# Fitting an antibody to a charged loop and its neighboring helices

How does one binding surface accommodate acid, base and hydrocarbon side by side? That is the problem posed by our target, a DUF4817 domain-containing protein from Nephilidae. The site combines a polar loop carrying glutamates with helices that present arginine and aliphatic side chains.

Here is the target: MLSAPDKALLVKLFYTNEESATIALRIFRVQKNVKSGKGPLTPAGLLKLVKHFEETGKLEDRARADDHA

And here is our starting antibody Fv: VH: QVQLVQSGGGVVQPRRSLRLSCAASGFTFSSYIMHWVRQAPGKGLEWVAVILLDGDLKYYADSVKGRFTVSRDNSKNTLYLQMNSLRAEDTSVYYCARMGRYYDSSGYDPLFLATWGQGTLVTVSS VL: QPVLTQPPSASGSPGQRVTISCSGSSSNIGSDAVNWYQQLPGTAPKLLIYSNNKRPSGVPDRFSGSKSGTSASLAISGLQSEDEAVYYCAALDDSLVLGSVFGGGTKLTVL

In silico complex, binder last:
């Protein structure tokens, strides 16, 4: 599970690196010392995180909001 | 007319230093991630280094870490490779390359070397 | 030393179709797009195929690429004498942040 600071870092890396989910995640892995495999977030997952941030200004996943629908 | 024109190669002795230059034109240099790739005589391609847009983030192949430094001067549209403590196995043609751009809605953005310089030969020989 | 495995050579006659294989692992081809580079004798490499199967402007449609699992293939149809070159596959690798790993190259001879 990604922390709020980790989500903020990913959003920053995305916007500062050609708006590329692939580049952002690969830099994040190194900066957070994740040695092997993928982190907890796919490129598609990062795009969803960025979209959520752009729509709401929040880093929390809207999946919990679906619980009261 | 995207162009990458390289200079700075030559013959040097082991443990000496050399700086390669790669002059860019025909595109907004500061907006592109740049790479160095080398090719030993009669051998294949080996990635060497990458430098991101503002030059703060740089990554290297293990074979050159601690000896080579990539840098860029965005005001001069020029990419550099400083090669220190040169070894015979560093003998190669060195290419600079511009990373390509492609937007993919899936988020799996392809990373590829779209444009290459002409190559600069570095020979490390005693 | 190459991380990706290619046959060292391939050949075909003018007009024929040849394929060049490229084998990797889950840490590269299995996770990331495959690119192909053409290196004509005495020249710098040139991008031939990116994103598994896409052609840059100016590359004829007789060049095609595909990927399945941890393997990739370059196909050249209607083989011409100017296709004589060394062909490299490449992909990102989990051990490198933004660096590519390459195949050893396949020298294509047109008979």
């Amino acid at each position: 599970m990604l922390s709020a600071p980790d989500k903020a870092l990913l959003v920053k890396l995305f916007y500062t690196n050609e708006e590329s989910a692939t580049i952002a995640l690969r830099i994040f892995r190194v900066q957070k010392n994740v040695k092997s495999g993928k982190g907890p977030l796919t490129p598609a997952g990062l795009l969803k995180l960025v979209k959520h941030f752009e729509e709401t200004g929040k880093l929390e996943d809207r999946a919990r909001a679906d619980d009261h629908a | 007319q995207v162009q990458l024109v390289q200079s700075g190669g030559g013959v040097v002795q082991p443990r000496r230093s050399l700086r390669l230059s790669c002059a860019a034109s025909g595109f907004t240099f500061s907006s592109y991630i740049m790479h160095w790739v080398r090719q030993a005589p009669g051998k294949g391609l080996e990635w060497v280094a990458v430098i991101l847009l503002d030059g703060d983030l740089k990554y290297y192949a293990d074979s050159v870490k601690g000896r080579f430094t990539v840098s860029r001067d965005n005001s001069k549209n020029t990419l550099y490779l400083q090669m220190n403590s040169l070894r015979a196995e560093d003998t190669s043609v060195y290419y600079c390359a511009r990373m390509g751009r492609y937007y993919d809605s899936s988020g799996y953005d392809p990373l590829f070397l779209a444009t290459w310089g002409q190559g600069t030969l570095v020979t490390v020989s005693s | 030393q190459p991380v990706l495995t290619q046959p060292p050579s391939a050949s075909g006659s003018p007009g024929q179709r040849v394929t060049i294989s490229c084998s990797g692992s889950s840490s590269n081809i299995g996770s990331d797009a495959v690119n192909w580079y053409q290196q004509l004798p005495g020249t710098a490499p040139k991008l031939l195929i990116y994103s598994n199967n896409k052609r840059p402007s100016g590359v004829p449609d007789r060049f095609s690429g595909s990927k399945s699992g941890t393997s990739a293939s370059l196909a050249i149809s209607g083989l011409q004498s100017e296709d004589e070159a060394v062909y490299y596959c490449a992909a990102l690798d989990d051990s490198l942040v933004l660096g590519s790993v390459f195949g050893g190259g396949t020298k294509l001879t047109v008979l």

I mark heavy-chain residues H: and light-chain residues L:, and leave target residues without a prefix. Numbering is sequential along each chain and follows no antibody scheme. Every structure and outcome here is computed, and none comes from an experiment.

At the start, H:D109 in CDR-H3 hydrogen-bonds to S20 and the A21 backbone, while its own backbone bonds to T22. H:L111 rests against T22 and I23. The light chain surrounds R26, with salt bridges from L:D32 and L:D94 and nonpolar contact from L:L92, L:V97 and L:L98. Each set of replacements goes into the best design so far, which I call the working design.

## H:I33R, H:Y108M and H:D109N

Due to H:I33R, H:Y108M and H:D109N, the predicted interaction is severely undermined. The complex cannot be placed reliably, so we have only the old contacts to reason from. H:I33 and H:Y108 merely graze the target, whereas H:D109 bonds along S20 to T22. Losing its charge is a plausible cause, though the replacements are not separated.

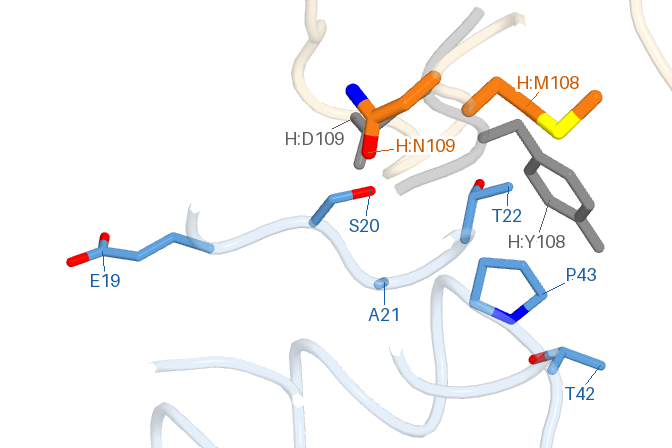
H:D109N and H:Y108M are laid onto the working design's pose near S20, T22 and P43, with old side chains gray, new ones orange and target residues blue. Throughout, dashed lines are the polar contacts of just the one model drawn; the text follows the consensus of the predictions, so the two can differ.

## H:Y32R and H:Y103R

H:Y32R and H:Y103R, applied together, yield a predicted binder about equivalent to the working design. H:R32 brushes E18 just as the tyrosine does, and position 103 goes from no steady contact to skimming E18 and E19. Neither arginine forms a salt bridge here, and we keep the starting sequence.

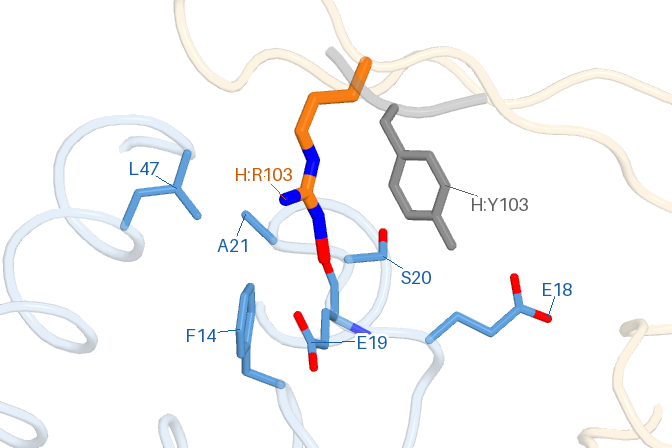
H:Y103R appears beside E18, E19 and S20.

## H:L52Q, L:D32S and L:L92V

Should H:L52Q, L:D32S and L:L92V be adopted, the target is expected to be held more weakly. The pose shifts, H:Q52 gains a hydrogen bond to N17, and L:V92 still lies against R26. But R26 loses its salt bridge from L:D32 and its bond to the L:L96 backbone. I infer that these losses outweigh the gain.

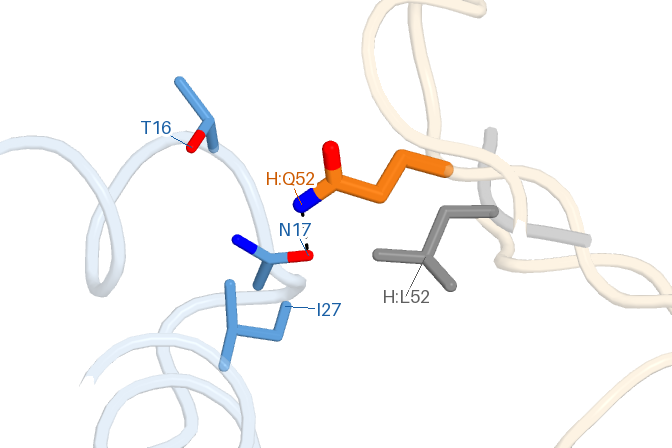
H:L52Q is shown with T16, N17 and I27.

## H:D109N and L:L98N

Predicted binding, given H:D109N and L:L98N, drops sharply, and no dependable pose emerges. Asparagine roughly keeps the shape of H:D109 but removes the charge beside S20 and A21. At L:98, it puts a polar amide where leucine covers I23 and R26. Either change could be responsible.

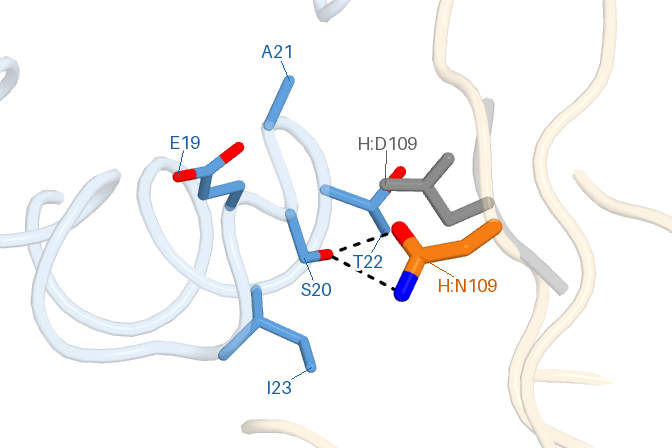
H:D109N appears with S20, A21 and T22.

## H:D109R and L:D94Y

Due to H:D109R and L:D94Y, the modelled interaction is greatly weakened, leaving no trustworthy structure. The first reverses the charge next to S20, and the second removes the carboxylate that pairs with R26 and R29. Both chains probably lose polar contacts at once.

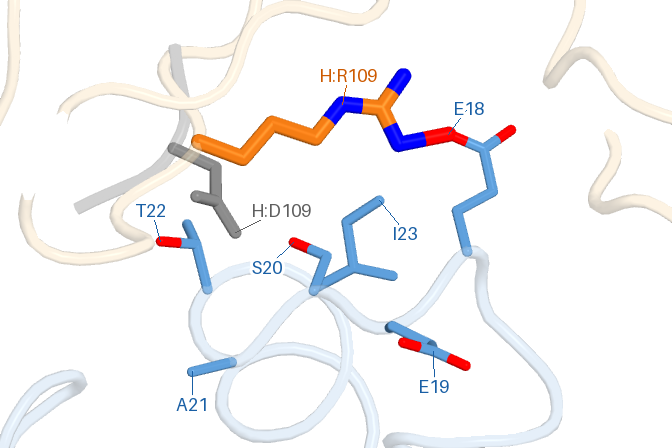
H:D109R is drawn with the stretch from E18 to I23.

## H:L53I, H:D109E and L:V97I

H:L53I, H:D109E and L:V97I yield a looser predicted binder, conservative though they are. Glutamate keeps the bonds to S20 and A21, but T22 loses the backbone hydrogen bond and its contact with H:L111. L:I97 gives up I27, and position 53 stays peripheral. Small losses of fit may be adding up.

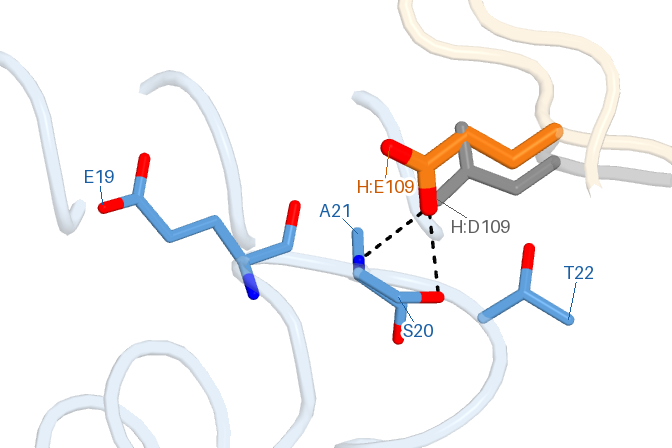
H:D109E is shown beside S20, A21 and T22.

## H:L111N and L:L92D

Should H:L111N and L:L92D be adopted, the target is predicted to be held far more weakly. There is no reliable pose to inspect, but the original leucines cover T22, I23 and R26. Although aspartate near arginine sounds attractive, burying polar groups means stripping away their water, and this patch seems to prefer hydrocarbon.

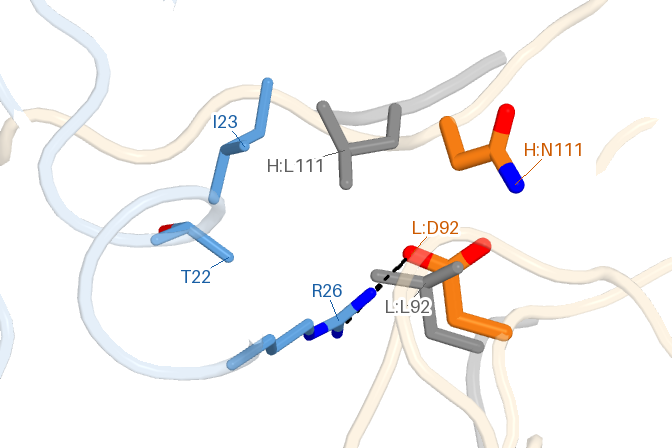
L:L92D and H:L111N appear with T22, I23 and R26.

## L:L92F and L:D93A

Computed binding, given L:L92F and L:D93A, drops. Alanine preserves the hydrogen bond from L:93 to R26, which needs only the backbone. Phenylalanine, however, hardly meets R26 where leucine sits against it, and the L:L96 backbone bond to R26 disappears. I suspect the ring fits poorly.

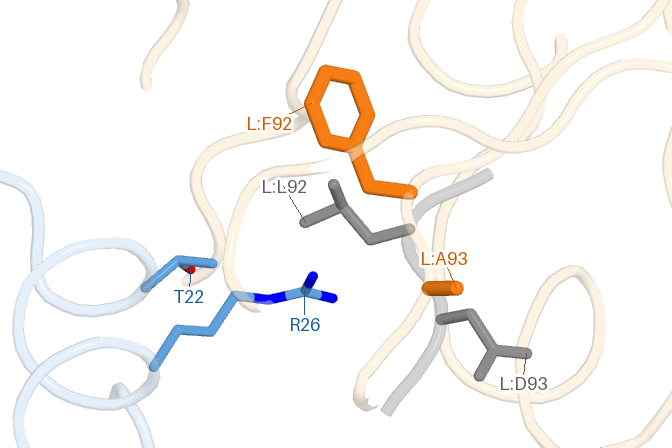
L:D93A and L:L92F are drawn near T22 and R26.

## H:F112I and L:L92W

Due to H:F112I and L:L92W, the predicted interaction is undermined. Tryptophan keeps contact with R26, while H:112 has no steady target contact either way. Elsewhere, contacts form with E18, I23 and A44, but H:L111 comes away from T22 and I23, and H:D109 no longer nestles against S20. The altered bulk may rearrange neighboring loops at a net cost.

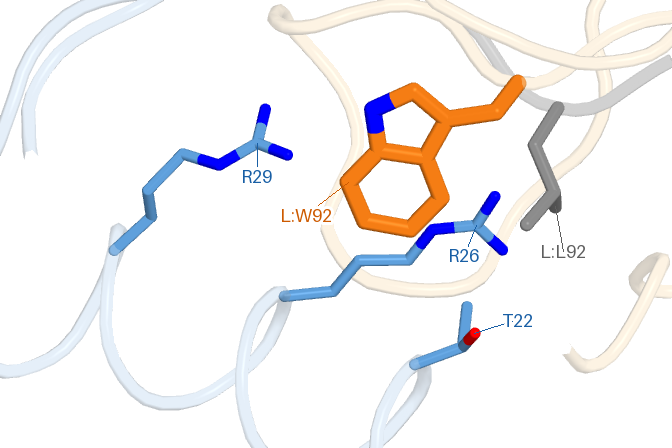
L:L92W is shown with T22, R26 and R29.

## H:I33F, H:G107A and H:D109P

H:I33F, H:G107A and H:D109P yield a much looser predicted binder, with no credible placement on the target. Proline has neither the carboxylate that engages S20 and A21 nor a backbone NH. The other replacements add bulk where contact is only glancing, so crowding could contribute too.

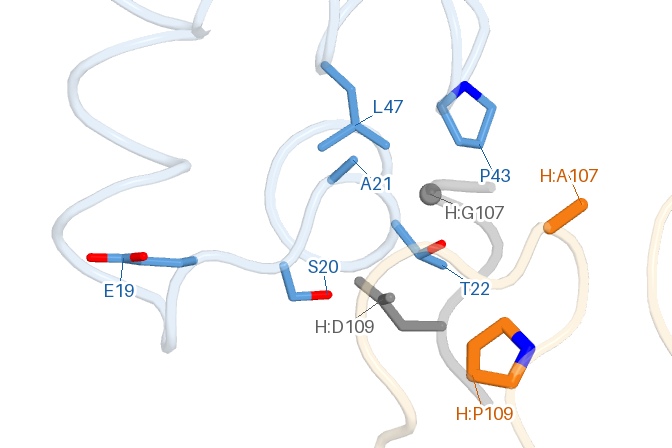
H:D109P and H:G107A appear near S20, A21, T22 and P43.

## H:G107S, H:D109S and L:V97E

Should H:G107S, H:D109S and L:V97E be adopted, the expected hold on the target is far weaker. The pose is uncertain, and each replacement is suspect. CDR-H3 loses a flexible glycine and the acid beside S20, while CDR-L3 gains a charge where valine meets the nonpolar I27 and V30.

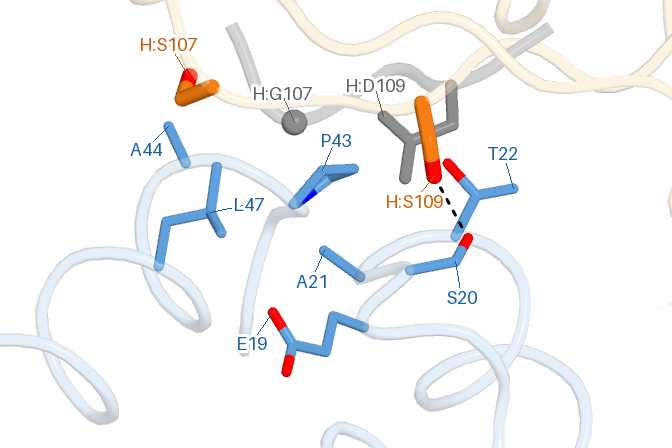
H:D109S and H:G107S are shown with S20, T22, P43 and L47.

## H:S31D, L:D94A and L:L96I

Modelled binding, given H:S31D, L:D94A and L:L96I, falls. Alanine removes the salt bridges to R26 and R29, and the backbones at L:94 and L:96 both let go of R29. H:D31, like the serine, only skirts E18. The weaker hold on the arginines is a likely cause, though repulsion from E18 is possible.

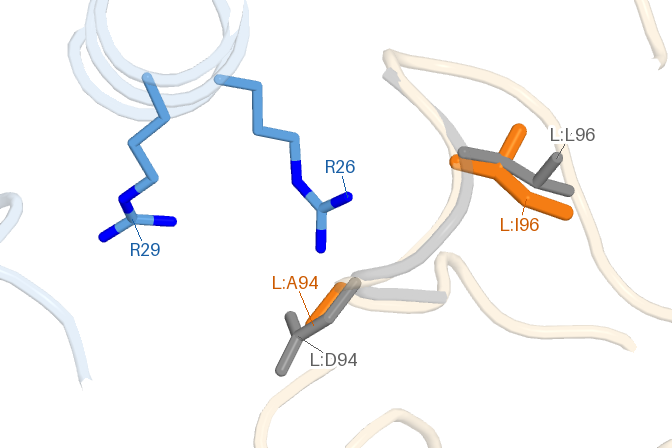
L:D94A and L:L96I appear beside R26 and R29.

## H:S31G and H:Y103K

With H:S31G and H:Y103K, the predicted interaction is essentially undisturbed. Position 31 remains marginal. Lysine finds the E19 backbone with a hydrogen bond that tyrosine lacks, while L:D94 loses its salt bridge to R26. Gain and loss may cancel, or both may be minor.

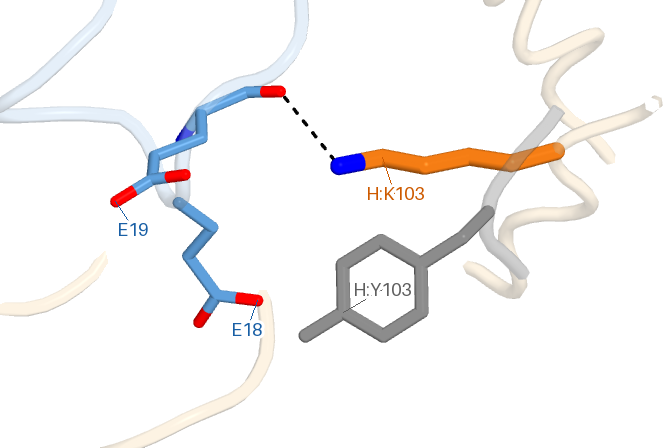
H:Y103K is drawn with E18 and E19.

## H:I33T, H:S106I and H:D109E

H:I33T, H:S106I and H:D109E yield a binder computed to be on a par with the working design, which is still our starting sequence. Threonine adds hydrogen bonds to E18, and H:I106 stays at the fringe near A44. This time glutamate bonds to T22 as well as S20 and A21. So the longer acid appears tolerable at H:109, though its companions may be compensating.

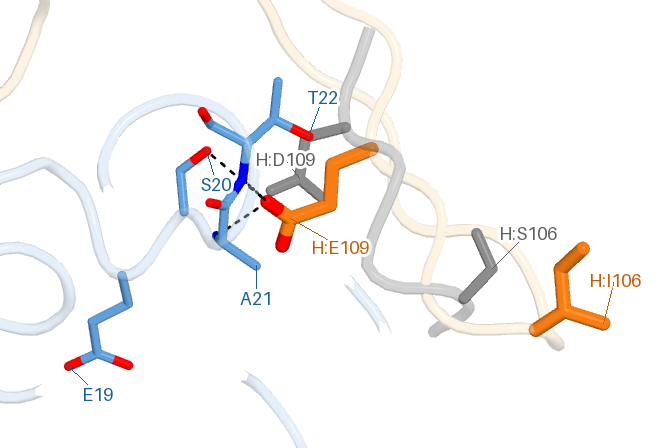
H:D109E and H:S106I are shown with E19 through T22.

## H:L52Q and H:R101V

Should H:L52Q and H:R101V be adopted, the target is predicted to be held more tightly, so this becomes the working design. Neither new side chain does much directly: H:Q52 brushes T16 and N17, and H:V101 lightly touches S20 and I23 as well as E18, which the arginine also skims.

The gains lie with their neighbors. H:Y103 now rests on E18 and bonds to its backbone, and H:M99 meets I23, although H:L111 leaves T22 and L:D94 loses its R26 salt bridge. Removing the long arginine may let CDR-H3 settle against the target loop, but we cannot credit either replacement alone.

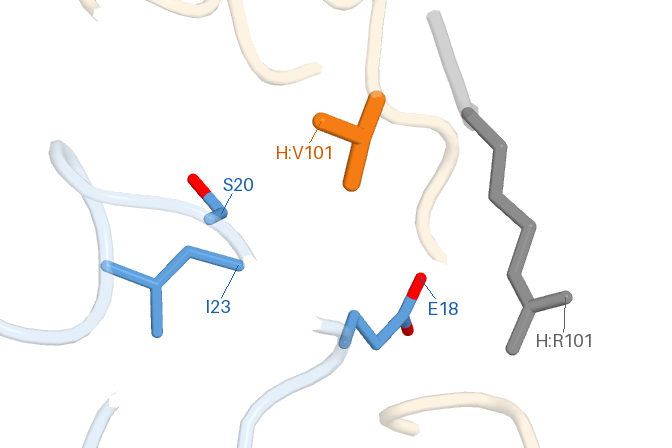
H:R101V appears with E18, S20 and I23.

## H:Y103G and L:L92Q

Predicted binding, given H:Y103G and L:L92Q, drops steeply from the new working design, and no convincing complex forms. Glycine deletes a ring that now lies across E18 and S20, while glutamine makes the contact with R26 polar. The earlier tolerance at H:103 may hold only while that tyrosine is disengaged.

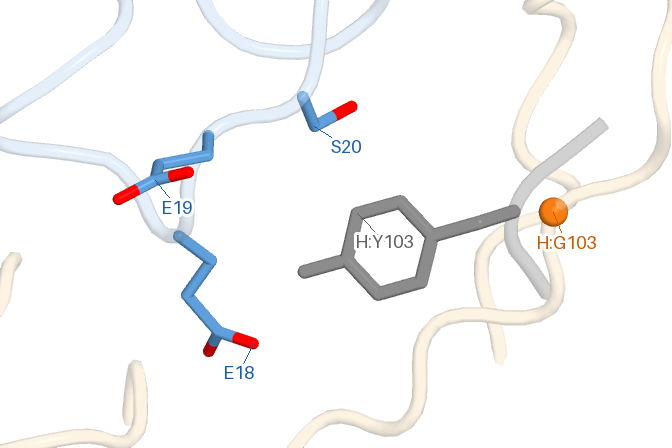
H:Y103G is laid onto the working design's pose beside E18, E19 and S20.

## H:G107F and L:D94Q

Due to H:G107F and L:D94Q, the computed interaction is badly undermined, and the pose is unresolved. In the working design, L:D94 only grazes the arginines, whereas the H:G107 backbone bonds to T22. A large ring could obstruct that close approach, though the lost charge may also matter.

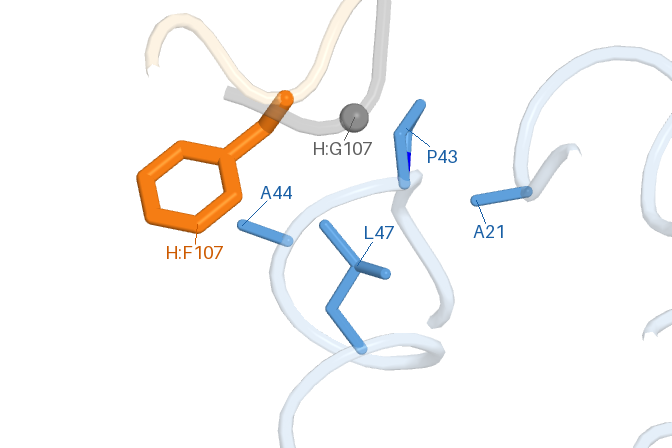
H:G107F is drawn near A21, P43, A44 and L47.

## H:Y32R, H:L53P and L:L92V

H:Y32R, H:L53P and L:L92V, applied to the working design, yield a tighter predicted binder, and we keep them. Where tyrosine hardly reaches E18, H:R32 lies against it and forms a salt bridge. Proline gives up leucine's close contact with T16 and E18. L:V92 stays against R26, and the L:D94 salt bridge to R26 returns.

We have already seen H:Y32R in a neutral design and L:L92V in a losing one. Their value seems to depend on the surrounding residues, and this design isolates neither.

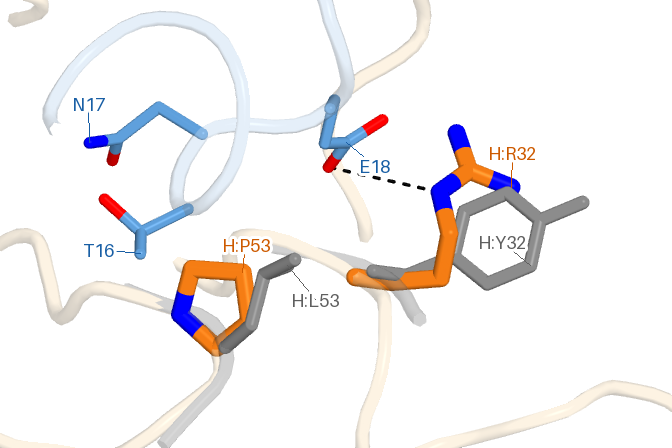
H:L53P and H:Y32R are shown with T16, N17 and E18.

## H:Y32R, H:L52Q, H:L53P, H:R101V and L:L92V together

These replacements make our best design overall, with a confidently modelled interface and far better predicted binding than the start.

Its sequence is: VH: QVQLVQSGGGVVQPRRSLRLSCAASGFTFSSRIMHWVRQAPGKGLEWVAVIQPDGDLKYYADSVKGRFTVSRDNSKNTLYLQMNSLRAEDTSVYYCARMGVYYDSSGYDPLFLATWGQGTLVTVSS VL: QPVLTQPPSASGSPGQRVTISCSGSSSNIGSDAVNWYQQLPGTAPKLLIYSNNKRPSGVPDRFSGSKSGTSASLAISGLQSEDEAVYYCAAVDDSLVLGSVFGGGTKLTVL

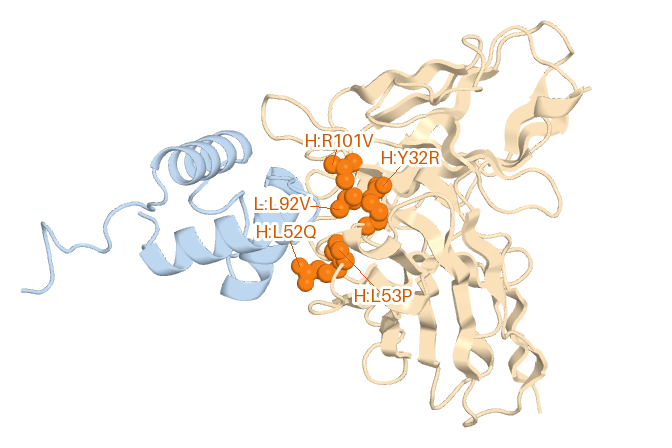
The whole final complex shows the target in pale blue and the binder in pale orange, with side chains that differ from the start as orange spheres.

So what does this target want? Along S20 to T22, the predictions favor an acid at H:109, with aspartate the safer choice, and glycine at H:107. Every design that removes that acid or glycine fares far worse, although always alongside other replacements.

Along the helix, they favor aliphatic side chains at H:111, L:92, L:97 and L:98, with L:D32 and L:D94 available to pair with R26. Leucine or valine suits L:92, while designs with aromatic residues there do worse.

At the acidic loop, they favor H:R32 and H:Y103 engaging E18 and H:Q52 bonding to N17, in the company of H:V101 and H:P53. Simply placing a positive charge nearby is not enough. Above all, the predictions argue against neutralizing the binder's interface acids, crowding H:G107, and putting polar groups into the nonpolar contacts along the helix.